Edits to a minibinder against a HigA antidote protein

The target was an addiction module antidote protein of the HigA family, from Alphaproteobacteria, possibly just one domain of it. Its binding site was a hydrophobic patch of helices and loops, rimmed by charged side chains.

Target sequence: MLKSPITTDDLLPNPHPGAGFREDLFEAGDISIEETAAATGLSVNALNGFLDGTHRVDADFDLRFGRYFGFSKGFFLRLQNAYDLEEVQRAAGAEIDRIQPRVEHAA

Starting 84-residue minibinder: PGEALVKYFLEQILGHSAPQEVIEKLTPKVMDLIRATINESAETVEQKLHDLLKENGVELPIDSEQFQNLLEAVLKIKEMIRAQ

Folding the sequences together gives this model.
């Protein structure tokens, strides 16, 4: 029943770390979402979308959020890319593996 | 505190490399590692994390992108806990 239906950008299933950030930093810690928005220039809507796992990370988000919390540049983009690649591989990997590489091997 | 982040990073980074049951077992062990190393160097955490994964059947080379991403996450969670 609770299988994630996501094939669009509107609803991404959460294995993103955003829910962990909500629980461990915002709900249990001293950090408010409003304060984070003010410090980073991200909207509250963008932050909530990340925390809920419903919004994609873009470079602007990665650089702002990552710098504020001390992650390396591109960290969240790398995690999102790995997730996206694995989801496509899961859904269509057999088909993709049948594609013949154009680069020939020396005989 | 920190365990939810640990679980989600393990799922994100290892979810296609290890069964969910291994991730569930690793989550509290990574938290114990963080607490046990709260005053230790990043190099010590790196080696102990690598050993912990290997002991639980997860073979990731230390120089792999998967391992380095996980190490960065673990070190950040350690910093957050230490700053509390």
């Amino acid at each position: 029943m609770l299988k994630s239906p996501i094939t669009t950008d509107d609803l991404l299933p959460n294995p993103h770390p955003g829910a962990g950030f909500r629980e461990d930093l915002f709900e249990a810690g001293d950090i408010s979402i409003e304060e984070t928005a003010a410090a980073t220039g991200l909207s509250v809507n963008a932050l909530n979308g990340f925390l809920d796992g419903t919004h994609r990370v873009d470079a602007d988000f990665d650089l702002r959020f990552g710098r504020y919390f001390g992650f390396s540049k591109g960290f969240f983009l790398r995690l999102q890319n790995a997730y996206d690649l694995e989801e496509v591989q899961r859904a269509a990997g057999a088909e993709i593996d049948r594609i013949q590489p154009r680069v020939e091997h020396a005989a | 505190p920190g365990e939810a982040l640990v679980k989600y990073f393990l799922e994100q980074i290892l979810g296609h490399s290890a069964p969910q049951e291994v991730i569930e077992k690793l989550t509290p062990k990574v938290m114990d590692l963080i607490r046990a190393t709260i005053n230790e160097s990043a190099e010590t955490v790196e080696q102990k994390l690598h050993d912990l994964l290997k002991e639980n059947g997860v073979e990731l080379p230390i120089d792999s992108e998967q391992f380095q991403n996980l190490l960065e996450a673990v070190l950040k969670i350690k910093e957050m806990i230490r700053a509390q």

All structures and binding effects here were computed, and none was measured. Each mutant was built from and compared with the reference, meaning the best design up to that point. Edited residues always belong to the binder.

1. The first mutant changed Gly2 to Met, Glu3 to Asp and Glu72 to Asp. Gly2's backbone had hydrogen-bonded to target Asp24, which Glu3 grazed, while Glu72 had engaged target Ser72, Phe75 and Arg78. The edits were predicted to weaken binding. Met2 and Asp3 made no steady contact, and Asp72 lost the Arg78 salt bridge, perhaps for lack of reach.

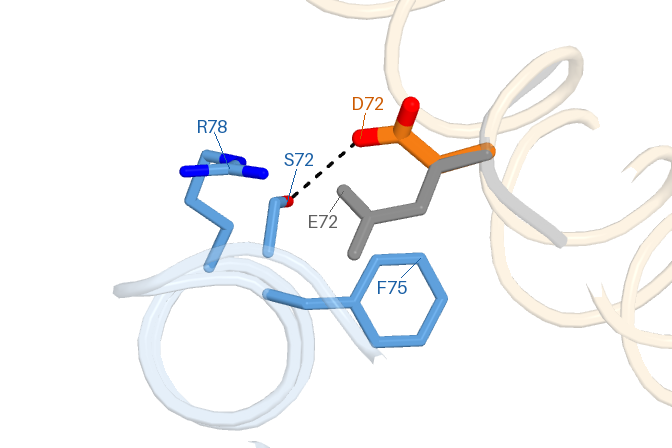
Glu72 to Asp near target Ser72, Phe75 and Arg78, with the old binder overlaid on the new pose (old side chain gray, new orange, target blue). The close-ups each come from a single predicted structure, whose polar contacts are dashed; the text follows the consensus of the predictions, so the two can differ.

2. Next came Phe9 to Glu and Met80 to Asn. Phe9 had nestled among target Phe21, Phe71, Phe75 and Leu79, and Met80 against Leu25. This mutant was far less likely to bind, by the model, and could not be placed reliably. Burying a charge among those hydrophobic groups was probably costly, though Asn80 may have contributed.

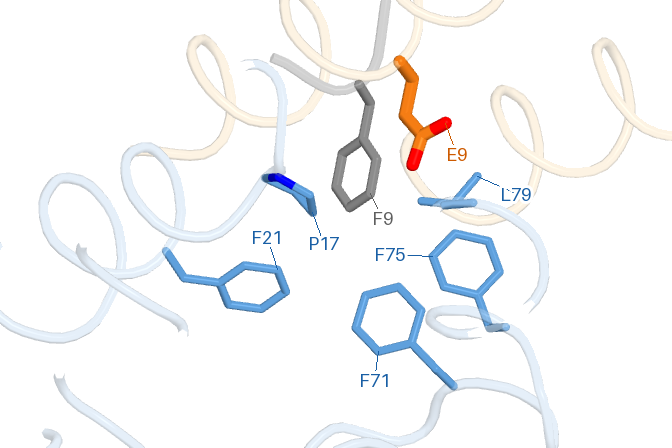
Phe9 to Glu, overlaid on the earlier pose, with target Phe21, Phe71, Phe75 and Leu79.

3. Gly2 to Tyr, Ala73 to Gln and Lys76 to Asn were combined. Gly2 had bonded to target Asp24, Ala73 had brushed Phe71 and Phe75, and Lys76 had hydrogen-bonded to the backbone of target Phe69 and Gly70. The set was predicted to be strongly deleterious. No trustworthy complex emerged; possibly Asn fell short of that backbone, or Gln crowded the aromatic rings.

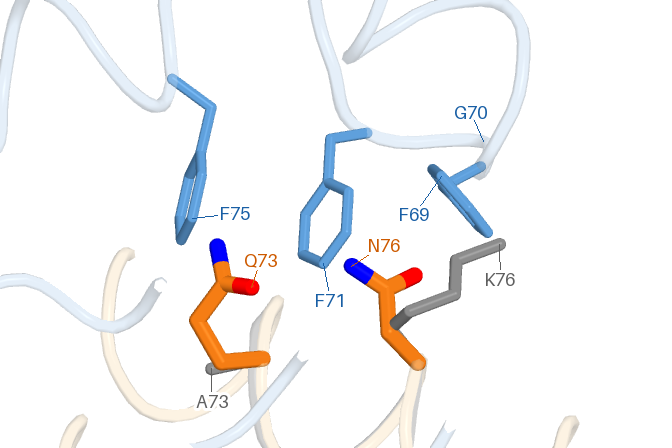
Lys76 to Asn and Ala73 to Gln, overlaid on the earlier pose, with target Phe69, Gly70, Phe71 and Phe75.

4. This mutant changed Tyr8 to Met, Phe9 to Met and Asn69 to Asp. Tyr8 had rested on target Pro17 and Gly20, Phe9 had occupied the hydrophobic patch, and Asn69 had hydrogen-bonded to Arg78. The trio was predicted to strengthen binding greatly and became the reference. Met8 met target Pro15, Ala19 and Phe21, Met9 kept Phe75 and Leu79, and Asp69 formed a salt bridge with Arg78. Flexible packing and charge pairing may both have helped.

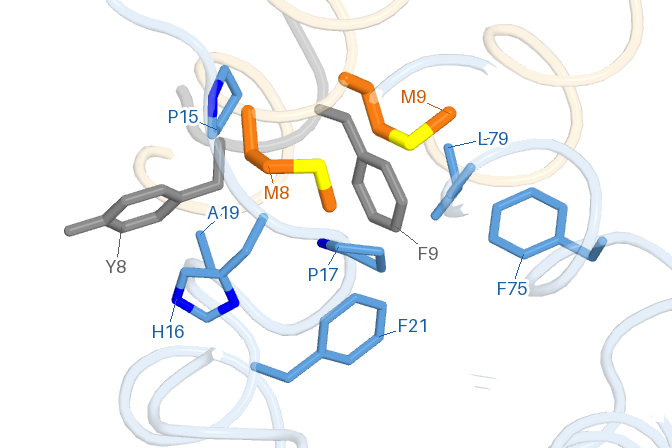
Tyr8 to Met and Phe9 to Met with target Pro15, Ala19, Phe21, Phe75 and Leu79.

5. The edits were Pro1 to Leu, Leu5 to Asn and Gln12 to Asn. Pro1 had skimmed target Asp24 and Ala28, Leu5 had covered Gly20, Phe21 and Asp24, and Gln12 had touched Pro15 and Leu79. Binding was predicted to weaken sharply. Asn5 held only Asp24, which lost its backbone bonds from binder Glu3 and Ala4, and Asn12 let go of Pro15. A polar residue at position 5 plausibly unsettled the start of helix 1.

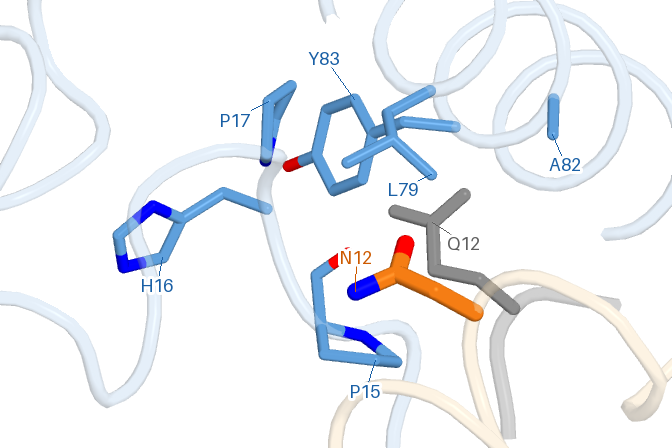
Gln12 to Asn with target Pro15, Leu79, Ala82 and Tyr83.

6. Leu5 to Ile was paired with Ala73 to Arg. Leu5 had lain over target Gly20, Phe21 and Asp24, while Ala73 had just reached Phe75. By the model, binding became much less likely, with no dependable pose. Ile's branching near the backbone or Arg's bulk and charge could have been responsible.

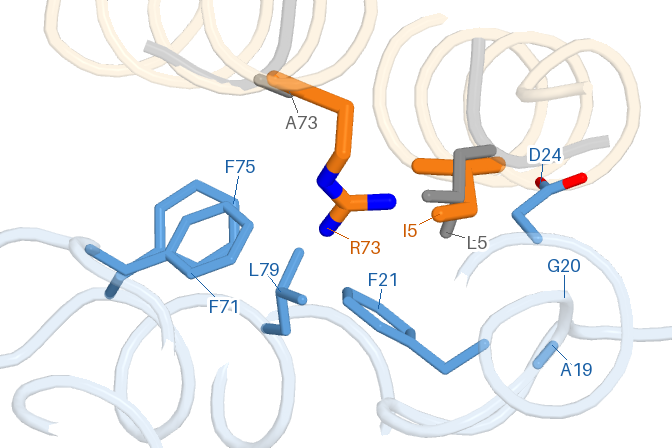
Leu5 to Ile and Ala73 to Arg with target Phe21, Asp24, Phe71 and Phe75.

7. Ala4 to Val, Glu72 to Ile and Met80 to Val followed. Ala4 and Glu72 had hydrogen-bonded to target Asp24 and Ser72 respectively, and Met80 had touched Leu25. The mutant was predicted to be deleterious. Val4 kept its bond, Ile72 touched only target Phe71, and Val80 shifted to Ala28 and Gly29. The new packing may not have repaid the lost Ser72 bonds.

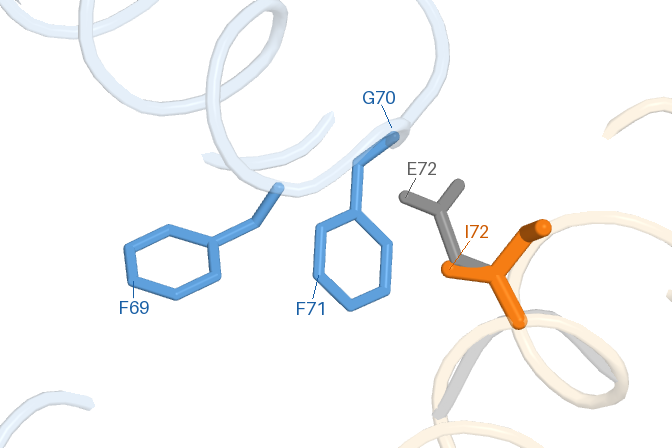
Glu72 to Ile near target Phe69, Gly70 and Phe71, with the old binder overlaid on the new pose.

8. This mutant carried Glu3 to His, Leu5 to Glu and Met80 to Phe. Glu3 and Leu5 had bonded through their backbones to target Asp24, Leu5 also covering Phe21, and Met80 had met Leu25. A large loss of binding was predicted. All the backbone bonds from binder residues 2 to 5 to Asp24 vanished, and Phe80 moved to target Gly29. Repulsion between Glu5 and Asp24 was a likely contributor.

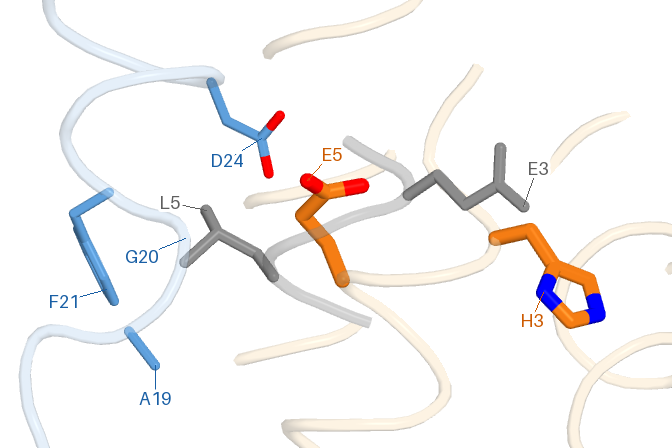
Leu5 to Glu and Glu3 to His with target Gly20, Phe21 and Asp24.

9. A single edit, His16 to Arg, altered a loop residue that had hydrogen-bonded to target Glu86. It was predicted to be beneficial and was carried forward. Arg16 formed a salt bridge with Glu86, which apparently outweighed the nearby positive charge of target Arg90.

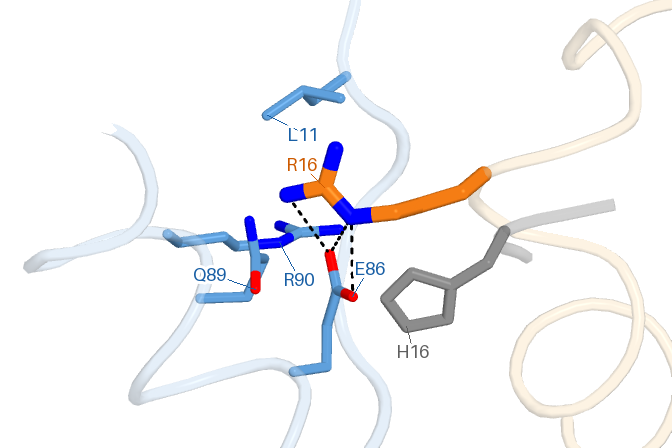
His16 to Arg with target Glu86, Gln89 and Arg90.

10. Arg16 to Thr, Glu72 to Phe and Ala73 to Val came together. Arg16 had paired with target Glu86, Glu72 had bonded to Ser72, and Ala73 had grazed Phe75. The model rated this mutant less likely to bind. Thr16 hydrogen-bonded to target Glu86, Phe72 leaned on Gly70 and Phe71, and Val73 met Phe75. Losing the salt bridge and the Ser72 bonds probably cost more than the packing returned.

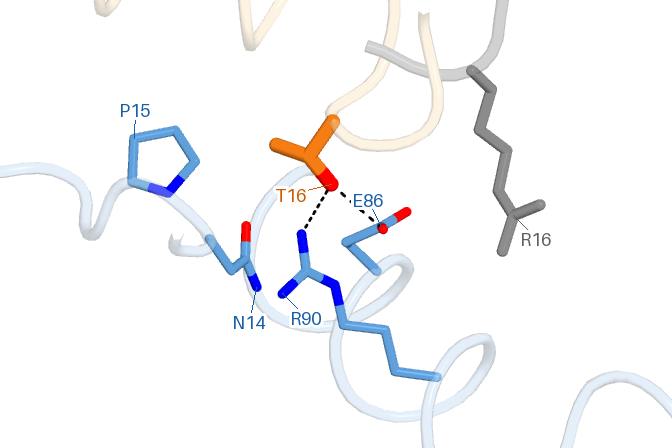
Arg16 to Thr near target Glu86 and Arg90, with the old binder overlaid on the new pose.

11. Met8 to Tyr and Asp69 to Asn restored two starting residues. Met8 had touched target Pro15, Ala19 and Phe21, and Asp69 had paired with Arg78. The pair was predicted to weaken binding. Tyr8 touched more of the target, but Asn69 offered Arg78 only a hydrogen bond, and binder Glu72 took over the salt bridge. At least one of Met8 and Asp69 therefore seemed to matter, and broader contact was no guarantee of improvement.

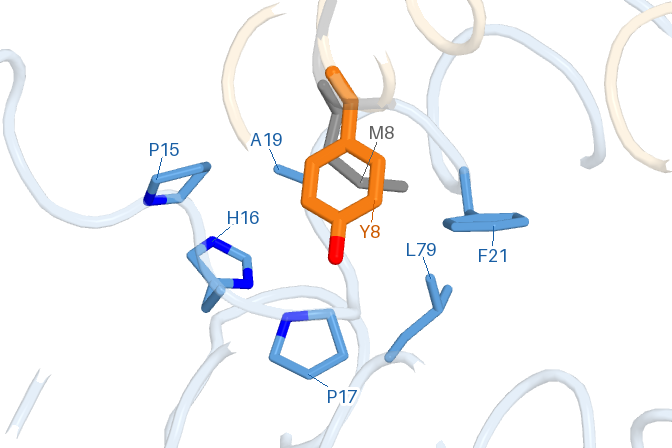
Met8 to Tyr with target Pro15, His16, Pro17, Ala19, Phe21 and Leu79.

12. Gln12 to Ser accompanied Gly15 to Ile. Gln12 had bonded to the backbone of target Pro15 and Leu79, whereas Gly15 had no steady partner. This mutant was more likely to bind, by the model, and became the reference. Ser12 made only faint contact, while Ile15 settled against target Leu12, Asn14 and Glu86. The new packing may explain the gain, though neither edit was tried alone.

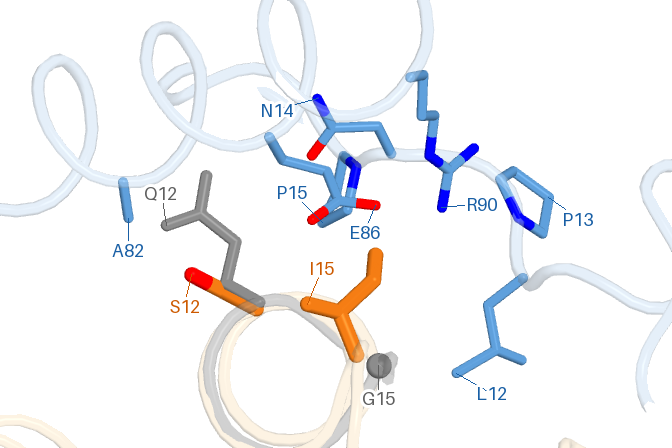
Gln12 to Ser and Gly15 to Ile with target Leu12, Asn14, Pro15 and Glu86.

13. Glu65 to Trp changed a helix 4 residue that had leaned on target Arg78. It was predicted to be neutral, and the reference stayed. Trp65 also leaned on Arg78, suggesting that this contact did not need an acid.

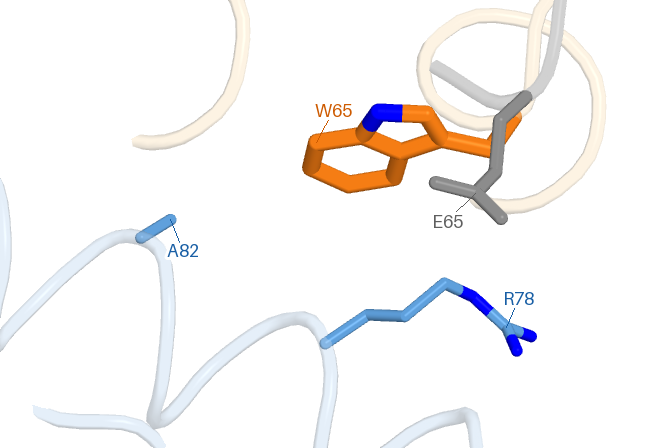
Glu65 to Trp with target Arg78 and Ala82.

14. Glu65 to Trp returned with Leu14 to Met and Val22 to Lys. Glu65 had touched target Arg78, Leu14 had brushed Leu12, and Val22 had no lasting contact. Predicted binding was about the same. The new residues kept those roles, so positions 14 and 22 seemed peripheral.

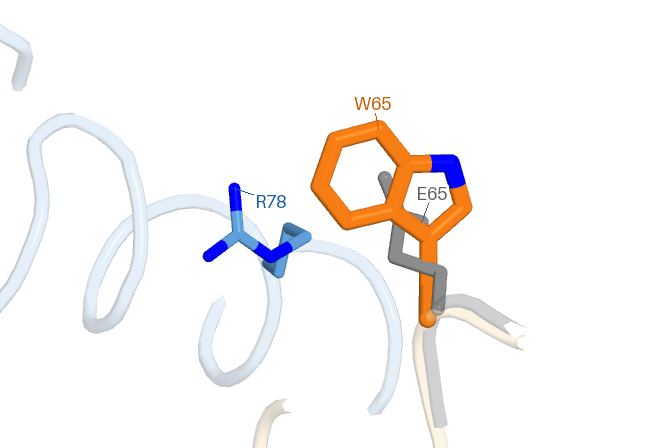
Glu65 to Trp beside target Arg78.

15. Ala4 to Ser altered a residue that had touched target Gly20 and bonded to Asp24. The predicted effect was neutral. Ser4 kept both contacts, presumably because it was also small and the bond came from the backbone.

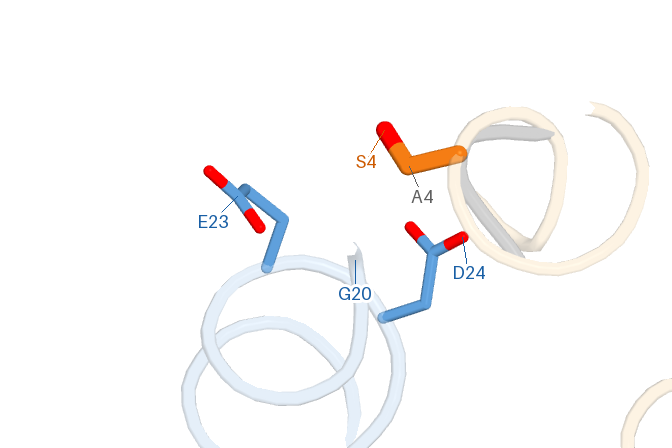
Ala4 to Ser with target Gly20, Glu23 and Asp24.

16. Leu5 to Met was joined by Gln84 to Arg. Leu5 had covered target Gly20, Phe21 and Asp24, and Gln84 had skimmed Ala28. The mutant was about as likely to bind, by the model. Arg84 found no steady partner, while Met5 retained Phe21 and Asp24, suggesting that a flexible hydrophobic chain could stand in for Leu.

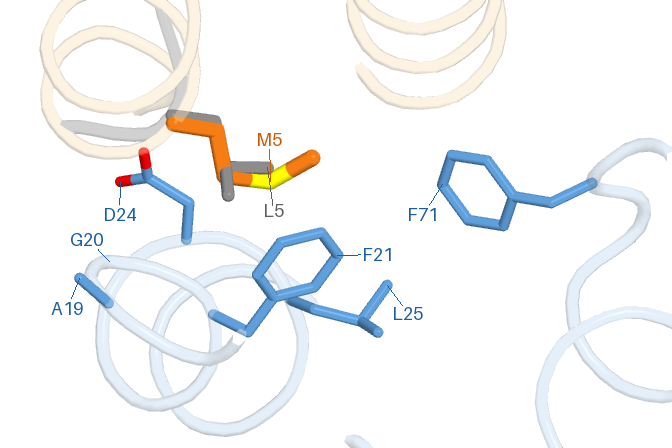
Leu5 to Met with target Gly20, Phe21 and Asp24.

17. Met80 to Trp enlarged the residue resting on target Leu25. It was predicted to be neutral. Trp80 reached target Phe71 as well, but binder Leu5 and Met8 lost some packing, perhaps cancelling any gain.

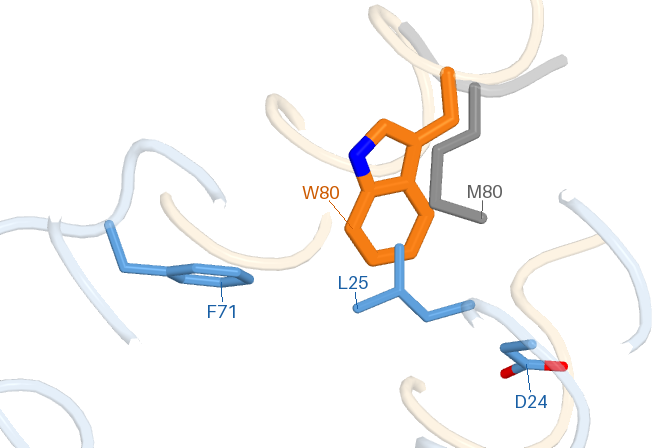
Met80 to Trp with target Asp24, Leu25 and Phe71.

18. The edits were Ala4 to Glu, Leu5 to Tyr and Met80 to Ile. Ala4 and Leu5 had both touched target Gly20 and Asp24, and Met80 had met Leu25. Together they were predicted to be deleterious. Glu4 and Tyr5 left Gly20, Ile80 only grazed Leu25, and binder Met8 lost target Phe21. Tyr's bulk, or another acid near Asp24, may have disturbed the fit.

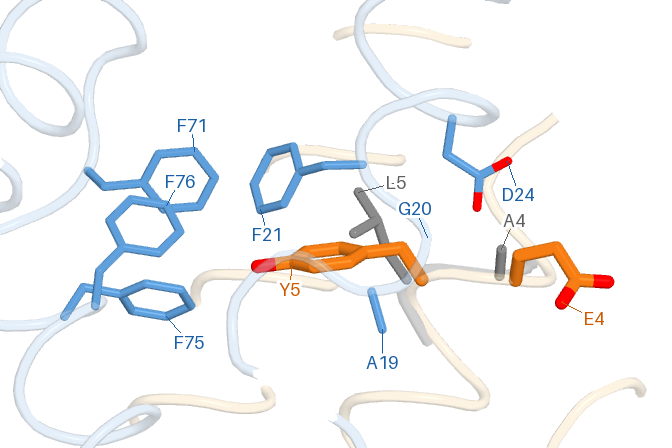
Leu5 to Tyr and Ala4 to Glu with target Gly20, Phe21 and Asp24.

19. Glu65 to Arg reversed the charge of a residue lying against target Arg78. Predicted binding barely changed. Arg65 still touched Arg78 despite their like charges, again suggesting a tolerant position.

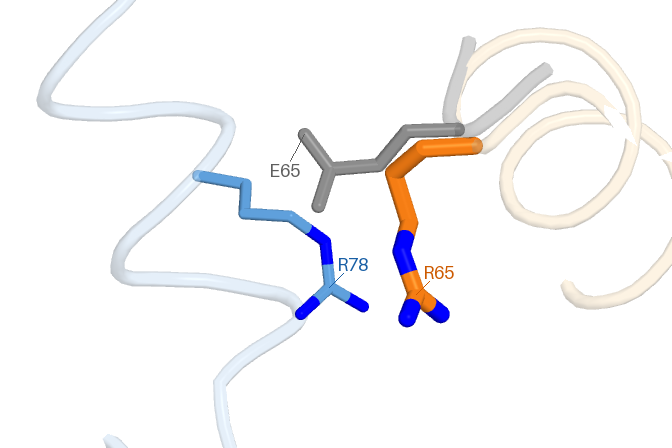
Glu65 to Arg beside target Arg78.

The best design was mutant 12, which carried Tyr8 to Met, Phe9 to Met, Gln12 to Ser, Gly15 to Ile, His16 to Arg and Asn69 to Asp. Its interface was modelled with confidence, and it was predicted to bind far better than the start.

Final sequence: PGEALVKMMLESILIRSAPQEVIEKLTPKVMDLIRATINESAETVEQKLHDLLKENGVELPIDSEQFQDLLEAVLKIKEMIRAQ

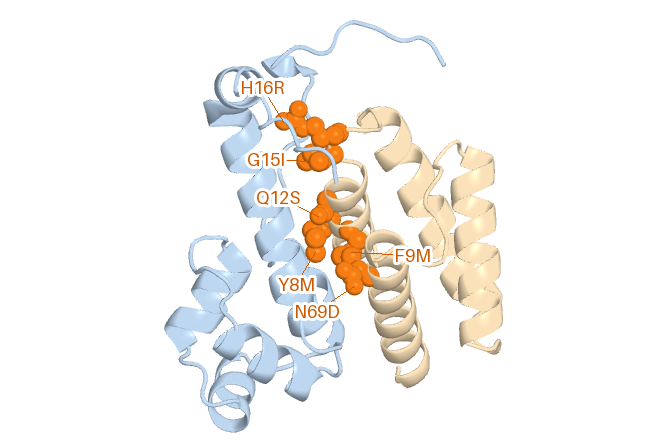
The final complex, with the target pale blue, the binder pale orange and side chains that differ from the start as orange spheres.

For this target, the predictions favored a hydrophobic center: Leu or Met at binder position 5 and Met at 8 and 9, covering target Phe21, Phe75 and Leu79. They also favored Ile15 against the target's Leu12 loop, alongside a small Ser12, and Met or Trp at 80 against target Leu25. At the rim, the preferred design paired Arg16 with target Glu86 and Asp69 with Arg78. It kept Glu72 for target Ser72, Lys76 for the backbone of Phe69, and the backbone of residues 2 to 5 for Asp24. Position 65 accepted Glu, Trp or Arg, and position 4 accepted Ala or Ser.

The predictions disfavored mutants with Asn, Glu, Ile or Tyr at position 5, an acid at 9, anything larger than Ala at 73, or a replacement for Glu72 or Lys76. Those edits always came with others, so their individual costs remained uncertain.